The target was a response regulator transcription factor from *Bradyrhizobium*, shown as a sequence that may be only one domain of the protein: MRAIFSGEALRSRQGTADDLCGFELHLECNRRGTSVRILVVEDDVLIREFMVEALREEGFDVIHASNGEEALQWCRRKVADVLVTDVKLPGGIDGWQIAERCREHDADLPVIYTTGFSPVQPRPVPGSVLMQKPYHPDEIVSAIRKATEGRSA
The binder was a 70-residue minibinder, and the first template was this design: MALEAFRQLLKRSGRPREVLRFLIANRDDEKVYDRLKRILARRLGMSDPDEARRVVEELIDEFEREEAAD

Modelled complex:
């Protein structure tokens, strides 16, 4: 983890290899600092940097993508505990499709969408959150914490 | 000079109005300004926190004048 002592525990896992490996849960974990990892999908460099900064300040591990293709590569690797995605993205792959694809690999993945206006044909995955722009980054943080508290408790 | 550099960064963003609306909605939150200062320092070399705040305030005023004219 890039932070000094900031790694936080492995709360988003579903009790898979971690349970089977008891000790390795504390040692190996595919988590790289033991913090909750957020995949942020946002094509605007400034908005993405604001969100990444806010999430890292709260102790989250953040990976980011600027388009749907990059996001789907991360989804296939199942490395994120939460998906935060803009609905409208360049390149023909939108946030609805990203969430659907990520859920094919992790059916319970928490999803938070950000949108600039009421979507004409919303297709949110079950249990997801839609957040209308402009939002305060603390609202995203609160939604993530709520979604991951149920998974780690 | 710093103002023009930030305008060019906004043009490259592709969504400058969304960025400005975000800044306006959050202009009273020092955390947002602290994050913006760090971003501007990294992207534009701004090291003077007073300059970064002046640039943002001027862009917000400019945007609000344009919205009022609509």
């Amino acid at each position: 983890m890039r932070a000094i002592f900031s790694g936080e525990a492995l709360r988003s896992r579903q009790g898979t290899a971690d349970d089977l490996c008891g000790f390795e849960l504390h040692l190996e974990c595919n988590r790289r600092g033991t913090s909750v990892r957020i995949l942020v999908v946002e094509d605007d460099v400034l908005i993405r940097e604001f969100m990444v900064e806010a999430l890292r300040e709260e102790g989250f591990d953040v990976i980011h993508a600027s388009n749907g293709e990059e996001a789907l590569q991360w989804c296939r690797r199942k490395v994120a505990d939460v998906l935060v995605t803009d609905v409208k993205l360049p390149g023909g792959i939108d946030g609805w499709q990203i969430a659907e694809r990520c859920r094919e690999h992790d059916a319970d993945l928490p999803v938070i969408y950000t949108t600039g206006f009421s979507p004409v044909q919303p297709r949110p995955v079950p249990g997801s959150v839609l957040m209308q722009k402009p939002y305060h980054p603390d609202e995203i943080v609160s939604a993530i914490r709520k979604a991951t508290e149920g998974r780690s408790a | 000079m710093a103002l023009e550099a930030f305008r060019q960064l906004l043009k490259r963003s592709g969504r400058p109005r969304e960025v400005l609306r975000f800044l306006i909605a959050n202009r009273d939150d020092e955390k947002v300004y602290d994050r913006l200062k760090r971003i501007l320092a990294r992207r534009l070399g701004m090291s003077d926190p007073d300059e970064a705040r002046r640039v943002v305030e001027e862009l917000i005023d400019e945007f609000e004048r344009e919205e009022a004219a609509d």

Response regulators are bacterial signalling proteins, typically switched by phosphorylation of an aspartate. The site used here mixed greasy and charged surface. Leu46, Ile47 and Phe50 of the target formed a hydrophobic patch, with Pro134 and Pro137 nearby. Around it lay acidic residues: Glu42, Asp43, Asp44 and Asp86 on one side, Glu49, Glu53 and Glu57 on another. Lys133 was a lone positive charge near the first group.

The starting binder met this surface with three helices. Leu9 and Ser13 came from helix 1, Arg15 from the loop after it, Glu18, Val19, Phe22 and Asn26 from helix 2, and a row of arginines (Arg35, Arg38, Arg42, Arg43) from helix 3. Structures and outcomes alike were computed, not measured, so every statement about binding below is a prediction.

The first variant carried two changes, Arg21 to Lys in helix 2 and Asp29 to Glu in the loop after it. The model suggested that the pair left affinity for the target lower than before, so the template was kept. In the template, Arg21 only grazed the target's Pro134, while Asp29 hydrogen-bonded to His136. The variant gave no reliable pose, so its contacts could not be read. Both changes kept their charge, and the contacts do not explain the loss or say which change caused it.

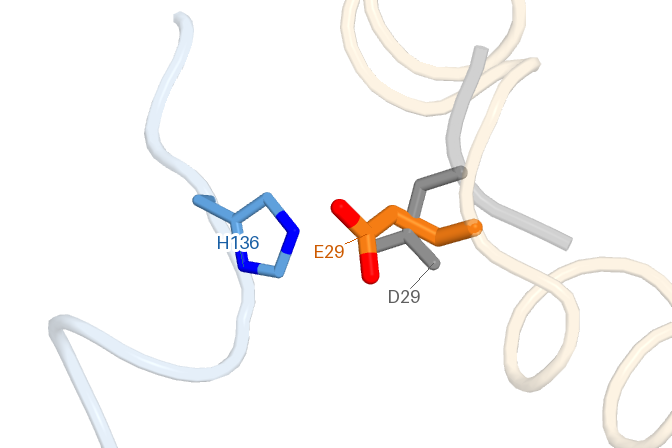
Close-up of Asp29 to Glu, with the old side chain in gray, the new one in orange and the target's His136 in blue. Each close-up shows one of several predicted models, with close polar atoms joined by dashes; only those that persist from model to model count as bonds in the text.

The next variant combined Val19 to Thr, in helix 2, with Met46 to Leu, in a loop. The predicted call: worse, and the template stood. Val19 had rested against Leu46 and Ile47 of the target, whereas the binder's Met46 had no steady contact with it. Threonine is more polar than valine, which may have suited that greasy pair less well. With no trustworthy pose and two changes at once, this remains a guess.

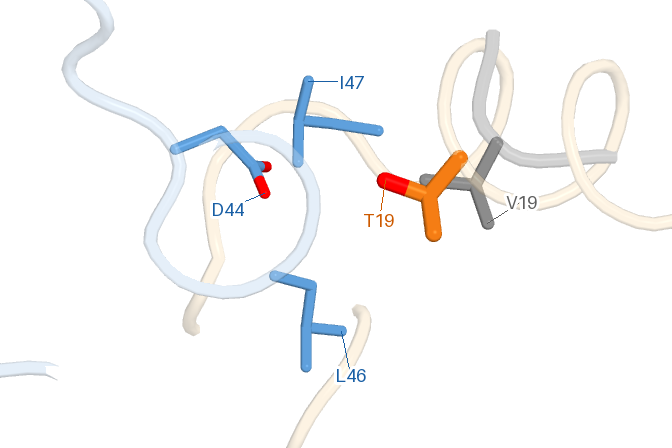
Close-up of Val19 to Thr, with the target's Asp44, Leu46 and Ile47.

Then came Glu18 to Leu together with Val19 to Ile, neighbours in helix 2. If tested, this variant was expected to come out behind the template, which therefore did not change. Glu18 had made a salt bridge with the target's Lys133 and touched Ile47, though it also sat near the like charges of Glu42 and Asp86. Leucine cannot pair with Lys133, and that may have contributed. The pose was again unreliable, and the part played by Ile19 could not be separated out.

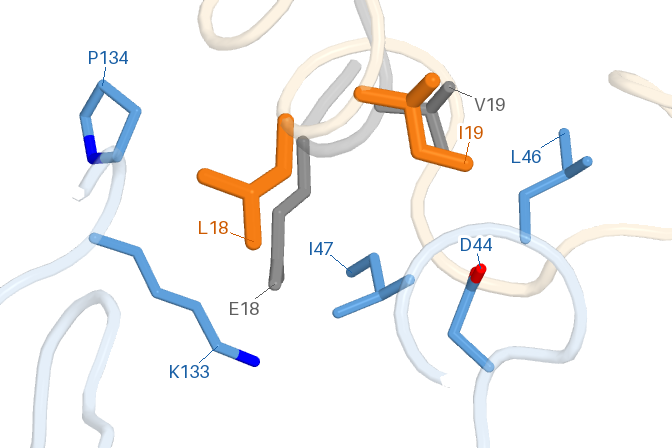
Close-up of Glu18 to Leu and Val19 to Ile, with the target's Asp44, Leu46, Ile47, Lys133 and Pro134.

Leu9 to Gln, in helix 1, was a single change. The model suggested that it left affinity about where it was, and the template was retained. Leu9 had touched the target's Leu46, and Gln9 made no steady contact at all. The likely inference is that this one hydrophobic contact, at the edge of helix 1, added little to the predicted binding.

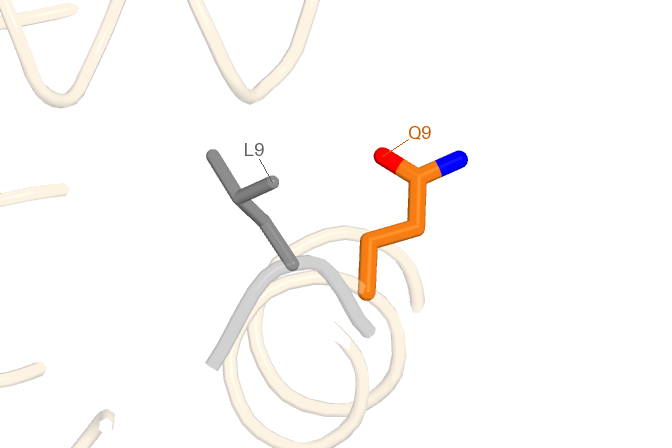
Close-up of Leu9 to Gln, with the old binder laid onto the new pose and no target residue close enough to be drawn.

Arg15 to Lys followed, in the loop between helices 1 and 2. The predicted call: no real difference, with the template left alone. Arg15 had made salt bridges with Glu42, Asp43 and Asp86 of the target and packed against Asp44, and Lys15 did all of this too. Both side chains are long and positively charged, which probably explains why the acidic cluster accepted either.

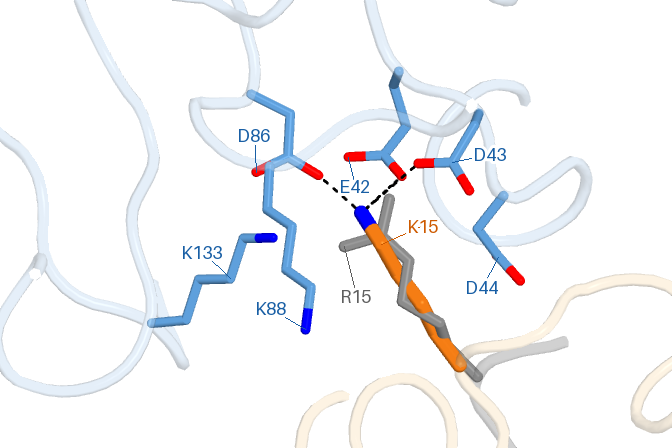
Close-up of Arg15 to Lys, with the target's Glu42, Asp43, Asp44, Asp86, Lys88 and Lys133.

The next variant was Asn26 to Phe, near the end of helix 2. If tested, it should come out ahead of the template, and it became the new one. Asn26 had touched only His136 of the target. Phe26 lay against Pro134, Tyr135 and His136 together. A large aromatic ring probably suits this ring-rich surface better than a small polar amide.

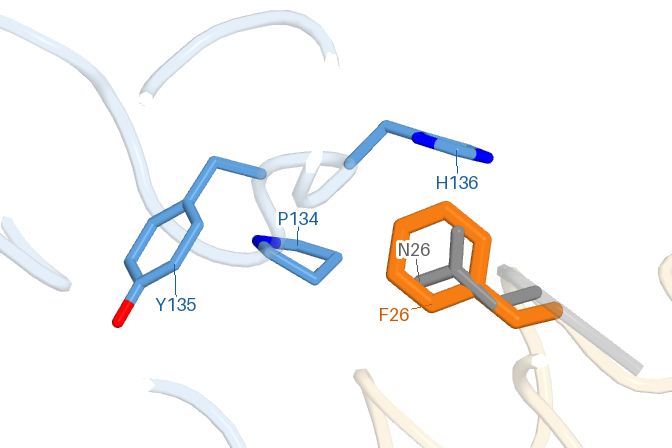
Close-up of Asn26 to Phe, with the target's Pro134, Tyr135 and His136.

On that new template, Val32 to Met was tried in helix 3. The model suggested that affinity stayed about where it was, so the variant was not carried forward. Val32 had met Phe50 and Pro137 of the target, and Met32 kept both and added His136. Both side chains are hydrophobic, which may be why the swap was tolerated, and the extra contact brought no visible predicted gain.

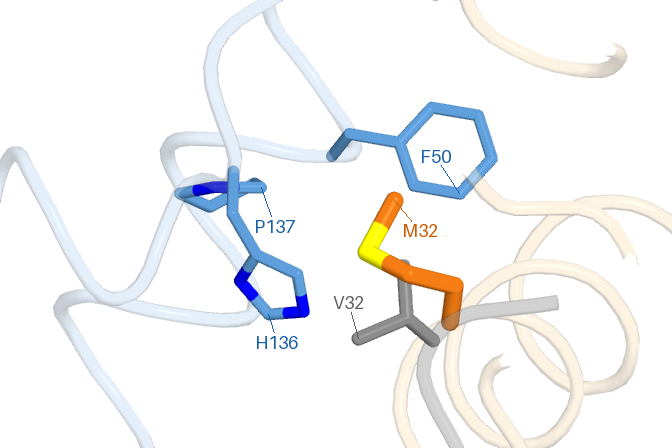
Close-up of Val32 to Met, with the target's Phe50, His136 and Pro137.

Position 26 was then revisited with Phe26 to Met. The predicted call: worse, so Phe26 remained in the template. Met26 gave up Pro134, Tyr135 and His136 and touched Pro137 instead. Methionine is hydrophobic but has no ring, so the aromatic character of Phe26 may be what mattered here.

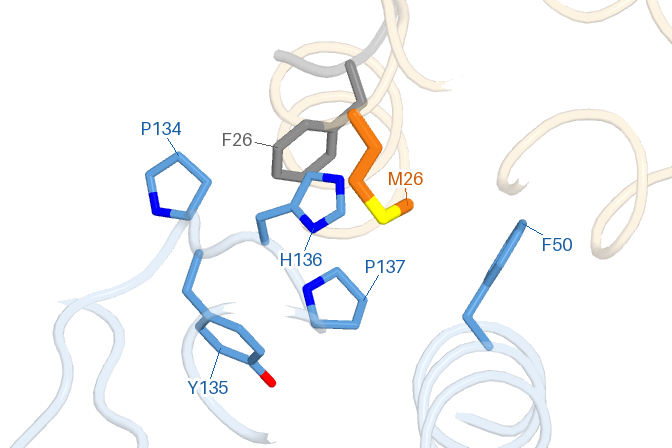
Close-up of Phe26 to Met, with the target's Phe50, Pro134, Tyr135, His136 and Pro137.

A double variant came next: Phe22 to Asp in helix 2 and Ile39 to Val in helix 3. If tested, it should fall behind the template, which was kept. Phe22 had packed against Ile47, Phe50, Lys133, Pro134 and Tyr135 of the target, but Asp22 scarcely reached Pro134. Val39 held on to all of Ile39's contacts with Glu49, Phe50 and Glu53. This points towards the small, charged Asp22 as the likelier problem, although the two changes were never separated.

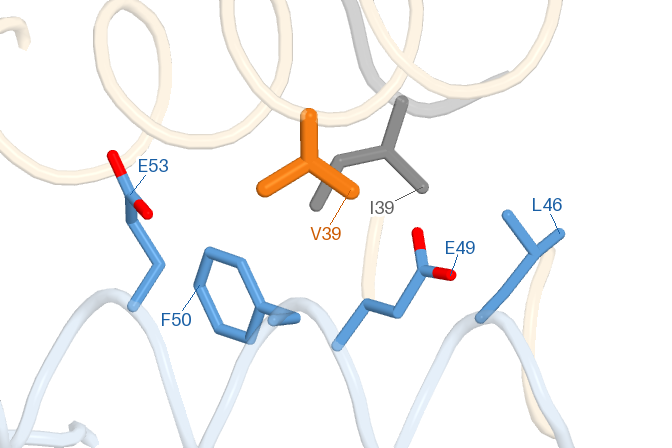
Close-up of Ile39 to Val, with the target's Leu46, Glu49, Phe50 and Glu53.

Phe22 to Trp tested the same helix 2 position alone. The model suggested that it left affinity about where it was, and Phe22 stayed in the template. Trp22 touched the same five target residues as Phe22 had. Both are large aromatics, so the pocket seems able to take either ring.

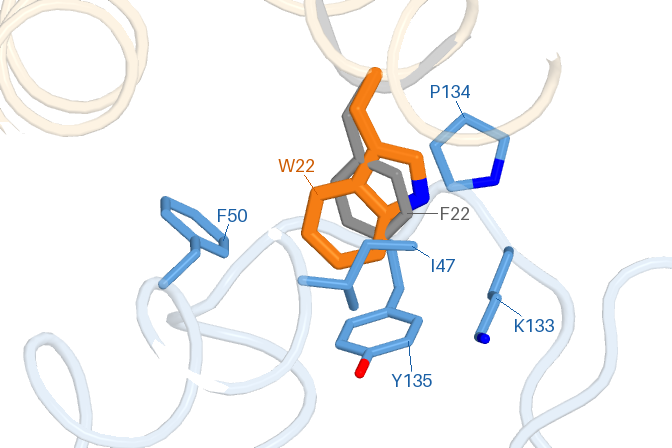
Close-up of Phe22 to Trp, with the target's Ile47, Phe50, Lys133, Pro134 and Tyr135.

The third change at this position was Phe22 to Pro. The predicted call: far worse, and the template was unchanged. No dependable pose came out, so nothing replaced the five contacts of Phe22. Proline disrupts helices and also lacks the aromatic ring; either could have contributed.

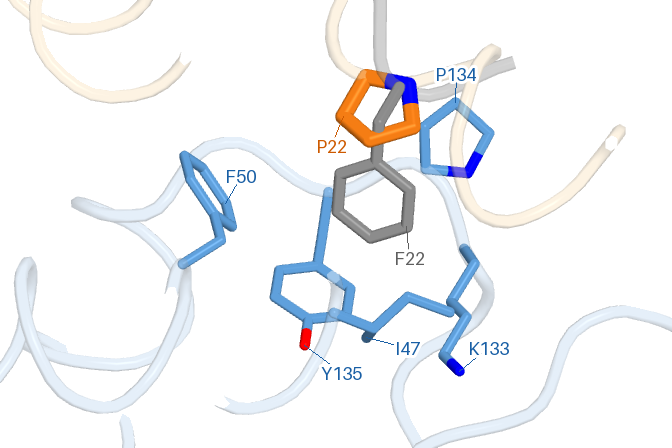
Close-up of Phe22 to Pro, with the target's Ile47, Phe50, Lys133, Pro134 and Tyr135.

Ala25 to Pro and Phe26 to Tyr were then made together in helix 2. If tested, the pair should come out far behind the template, which was kept once more. Ala25 had touched Pro134, and Phe26 had covered Pro134, Tyr135 and His136. The model found no pose to rely on. Proline within a helix is the more obvious suspect, but Tyr26 was not tried alone and cannot be judged.

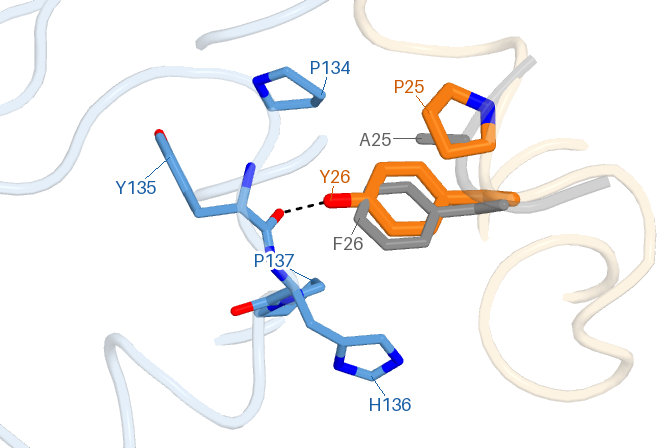
Close-up of Ala25 to Pro and Phe26 to Tyr, with the target's Pro134, Tyr135, His136 and Pro137.

Arg15 to Lys returned, now joined by Leu36 to Phe in helix 3. The model suggested that the pair left affinity higher than before, and both changes entered the template. Lys15 kept its salt bridges to the acidic cluster. Phe36 touched Leu46 as well as Phe50, where Leu36 had met Phe50 alone. The lysine had been level by itself on the starting design, which hints at Phe36 as the source, but the template had since changed and the credit stays shared.

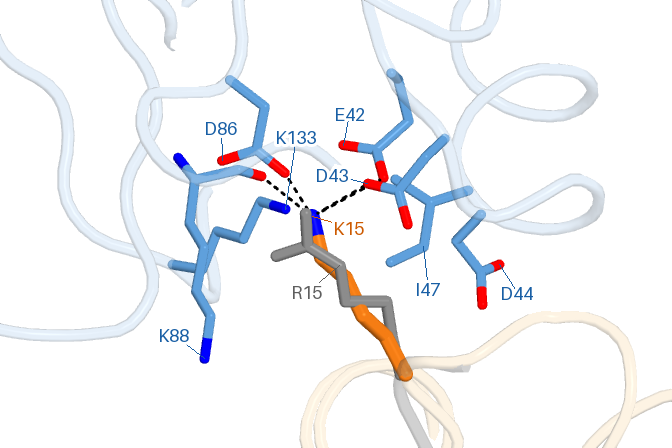
Close-up of Arg15 to Lys, with the target's Glu42, Asp43, Asp44, Ile47, Asp86, Lys88 and Lys133.

Ser13 to Ala, in helix 1, was next. The predicted call: better, and Ala13 joined the template. Ser13 had hydrogen-bonded to the target's Asp44; Ala13 gave that up and touched Leu46. Small and nonpolar, alanine may simply suit the greasy side of this boundary better, enough to outweigh the lost hydrogen bond.

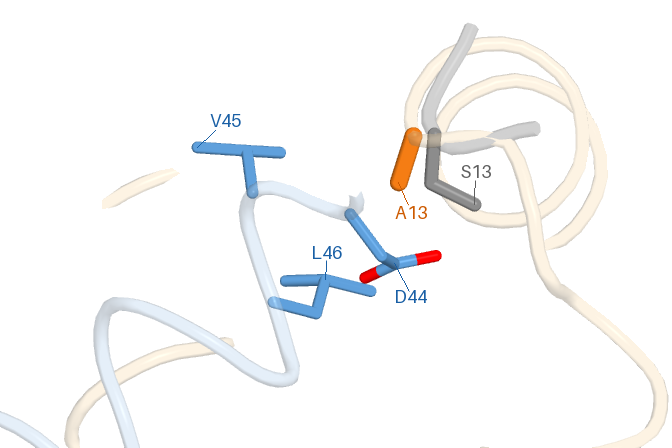
Close-up of Ser13 to Ala, with the target's Asp44, Val45 and Leu46.

Two helix 3 changes followed, Phe36 to Gln and Arg43 to His. If tested, this variant should come out ahead of the template, and it took over that role. Gln36 kept Phe50 but lost Leu46. His43 exchanged Arg43's salt bridge with Glu49 for a hydrogen bond to the same residue, and also packed against Val45 and Leu46. Histidine can offer both polarity and a flat ring, which may fit this mixed spot, but the gain belongs to the pair.

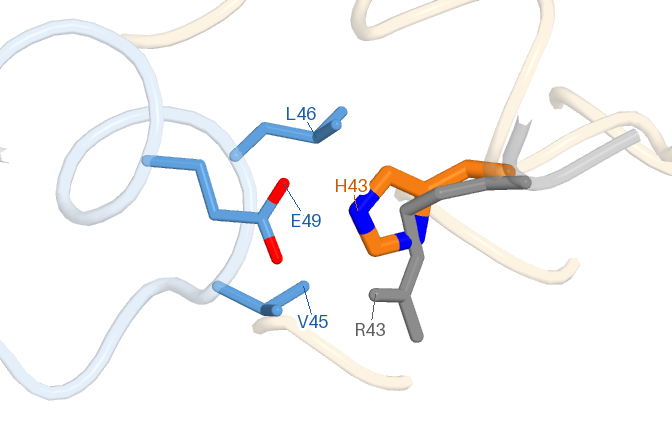
Close-up of Arg43 to His, with the target's Val45, Leu46 and Glu49.

Phe6 to Ala, in helix 1, was the last variant. The model suggested that it left affinity higher than before, and it was carried forward. Phe6 had only brushed Leu46, and Ala6 touched nothing steadily. Leu10 and Ala13 now both packed against Leu46, perhaps because the smaller side chain left them more room.

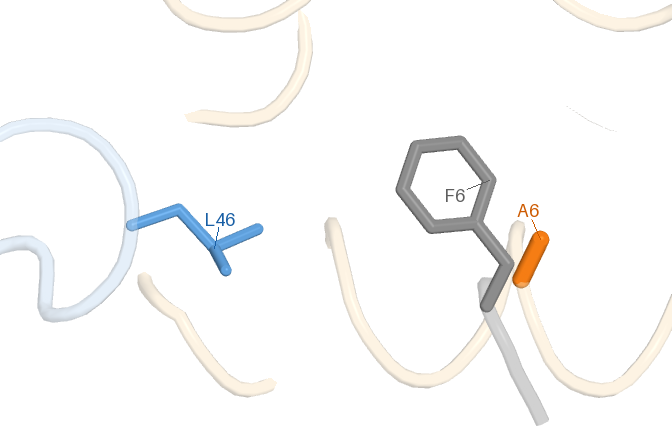
Close-up of Phe6 to Ala, with the target's Leu46.

That final template was the best design overall, predicted to bind far better than the start. It carried Ala6, Ala13, Lys15, Phe26, Gln36 and His43: MALEAARQLLKRAGKPREVLRFLIAFRDDEKVYDRQKRILARHLGMSDPDEARRVVEELIDEFEREEAAD

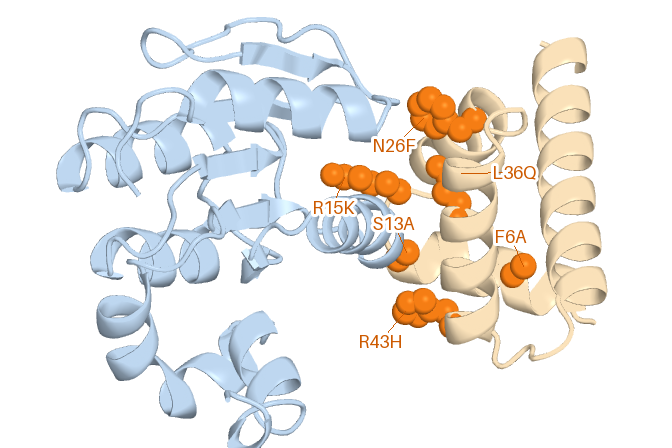
The whole final complex, with the target in pale blue, the binder in pale orange and the side chains that differ from the start as orange spheres.

What does this target want from a binder? The predictions favor large aromatics on helix 2. Position 22 needs a ring over Ile47, Phe50 and Pro134, and phenylalanine and tryptophan served equally. Position 26 favors phenylalanine over asparagine or methionine against Pro134, Tyr135 and His136. Position 15 wants a long positive side chain for Glu42, Asp43 and Asp86, either lysine or arginine. In helix 1, alanine is favored at positions 6 and 13, near Leu46, while position 9 tolerated both leucine and glutamine.

Other lessons are softer. Histidine at 43 and glutamine at 36 arrived together, so neither has proven its worth alone. Arg35, Arg38 and Arg42 form salt bridges with Glu49, Glu53 and Glu57 in the final model, which makes them sensible to keep, though none was varied. Glu18 and Val19 also look worth keeping, since the variants that altered them were predicted worse, but always with a second change present. Above all, the predictions advise against proline in the middle of helix 2, and probably against an acidic residue at position 22.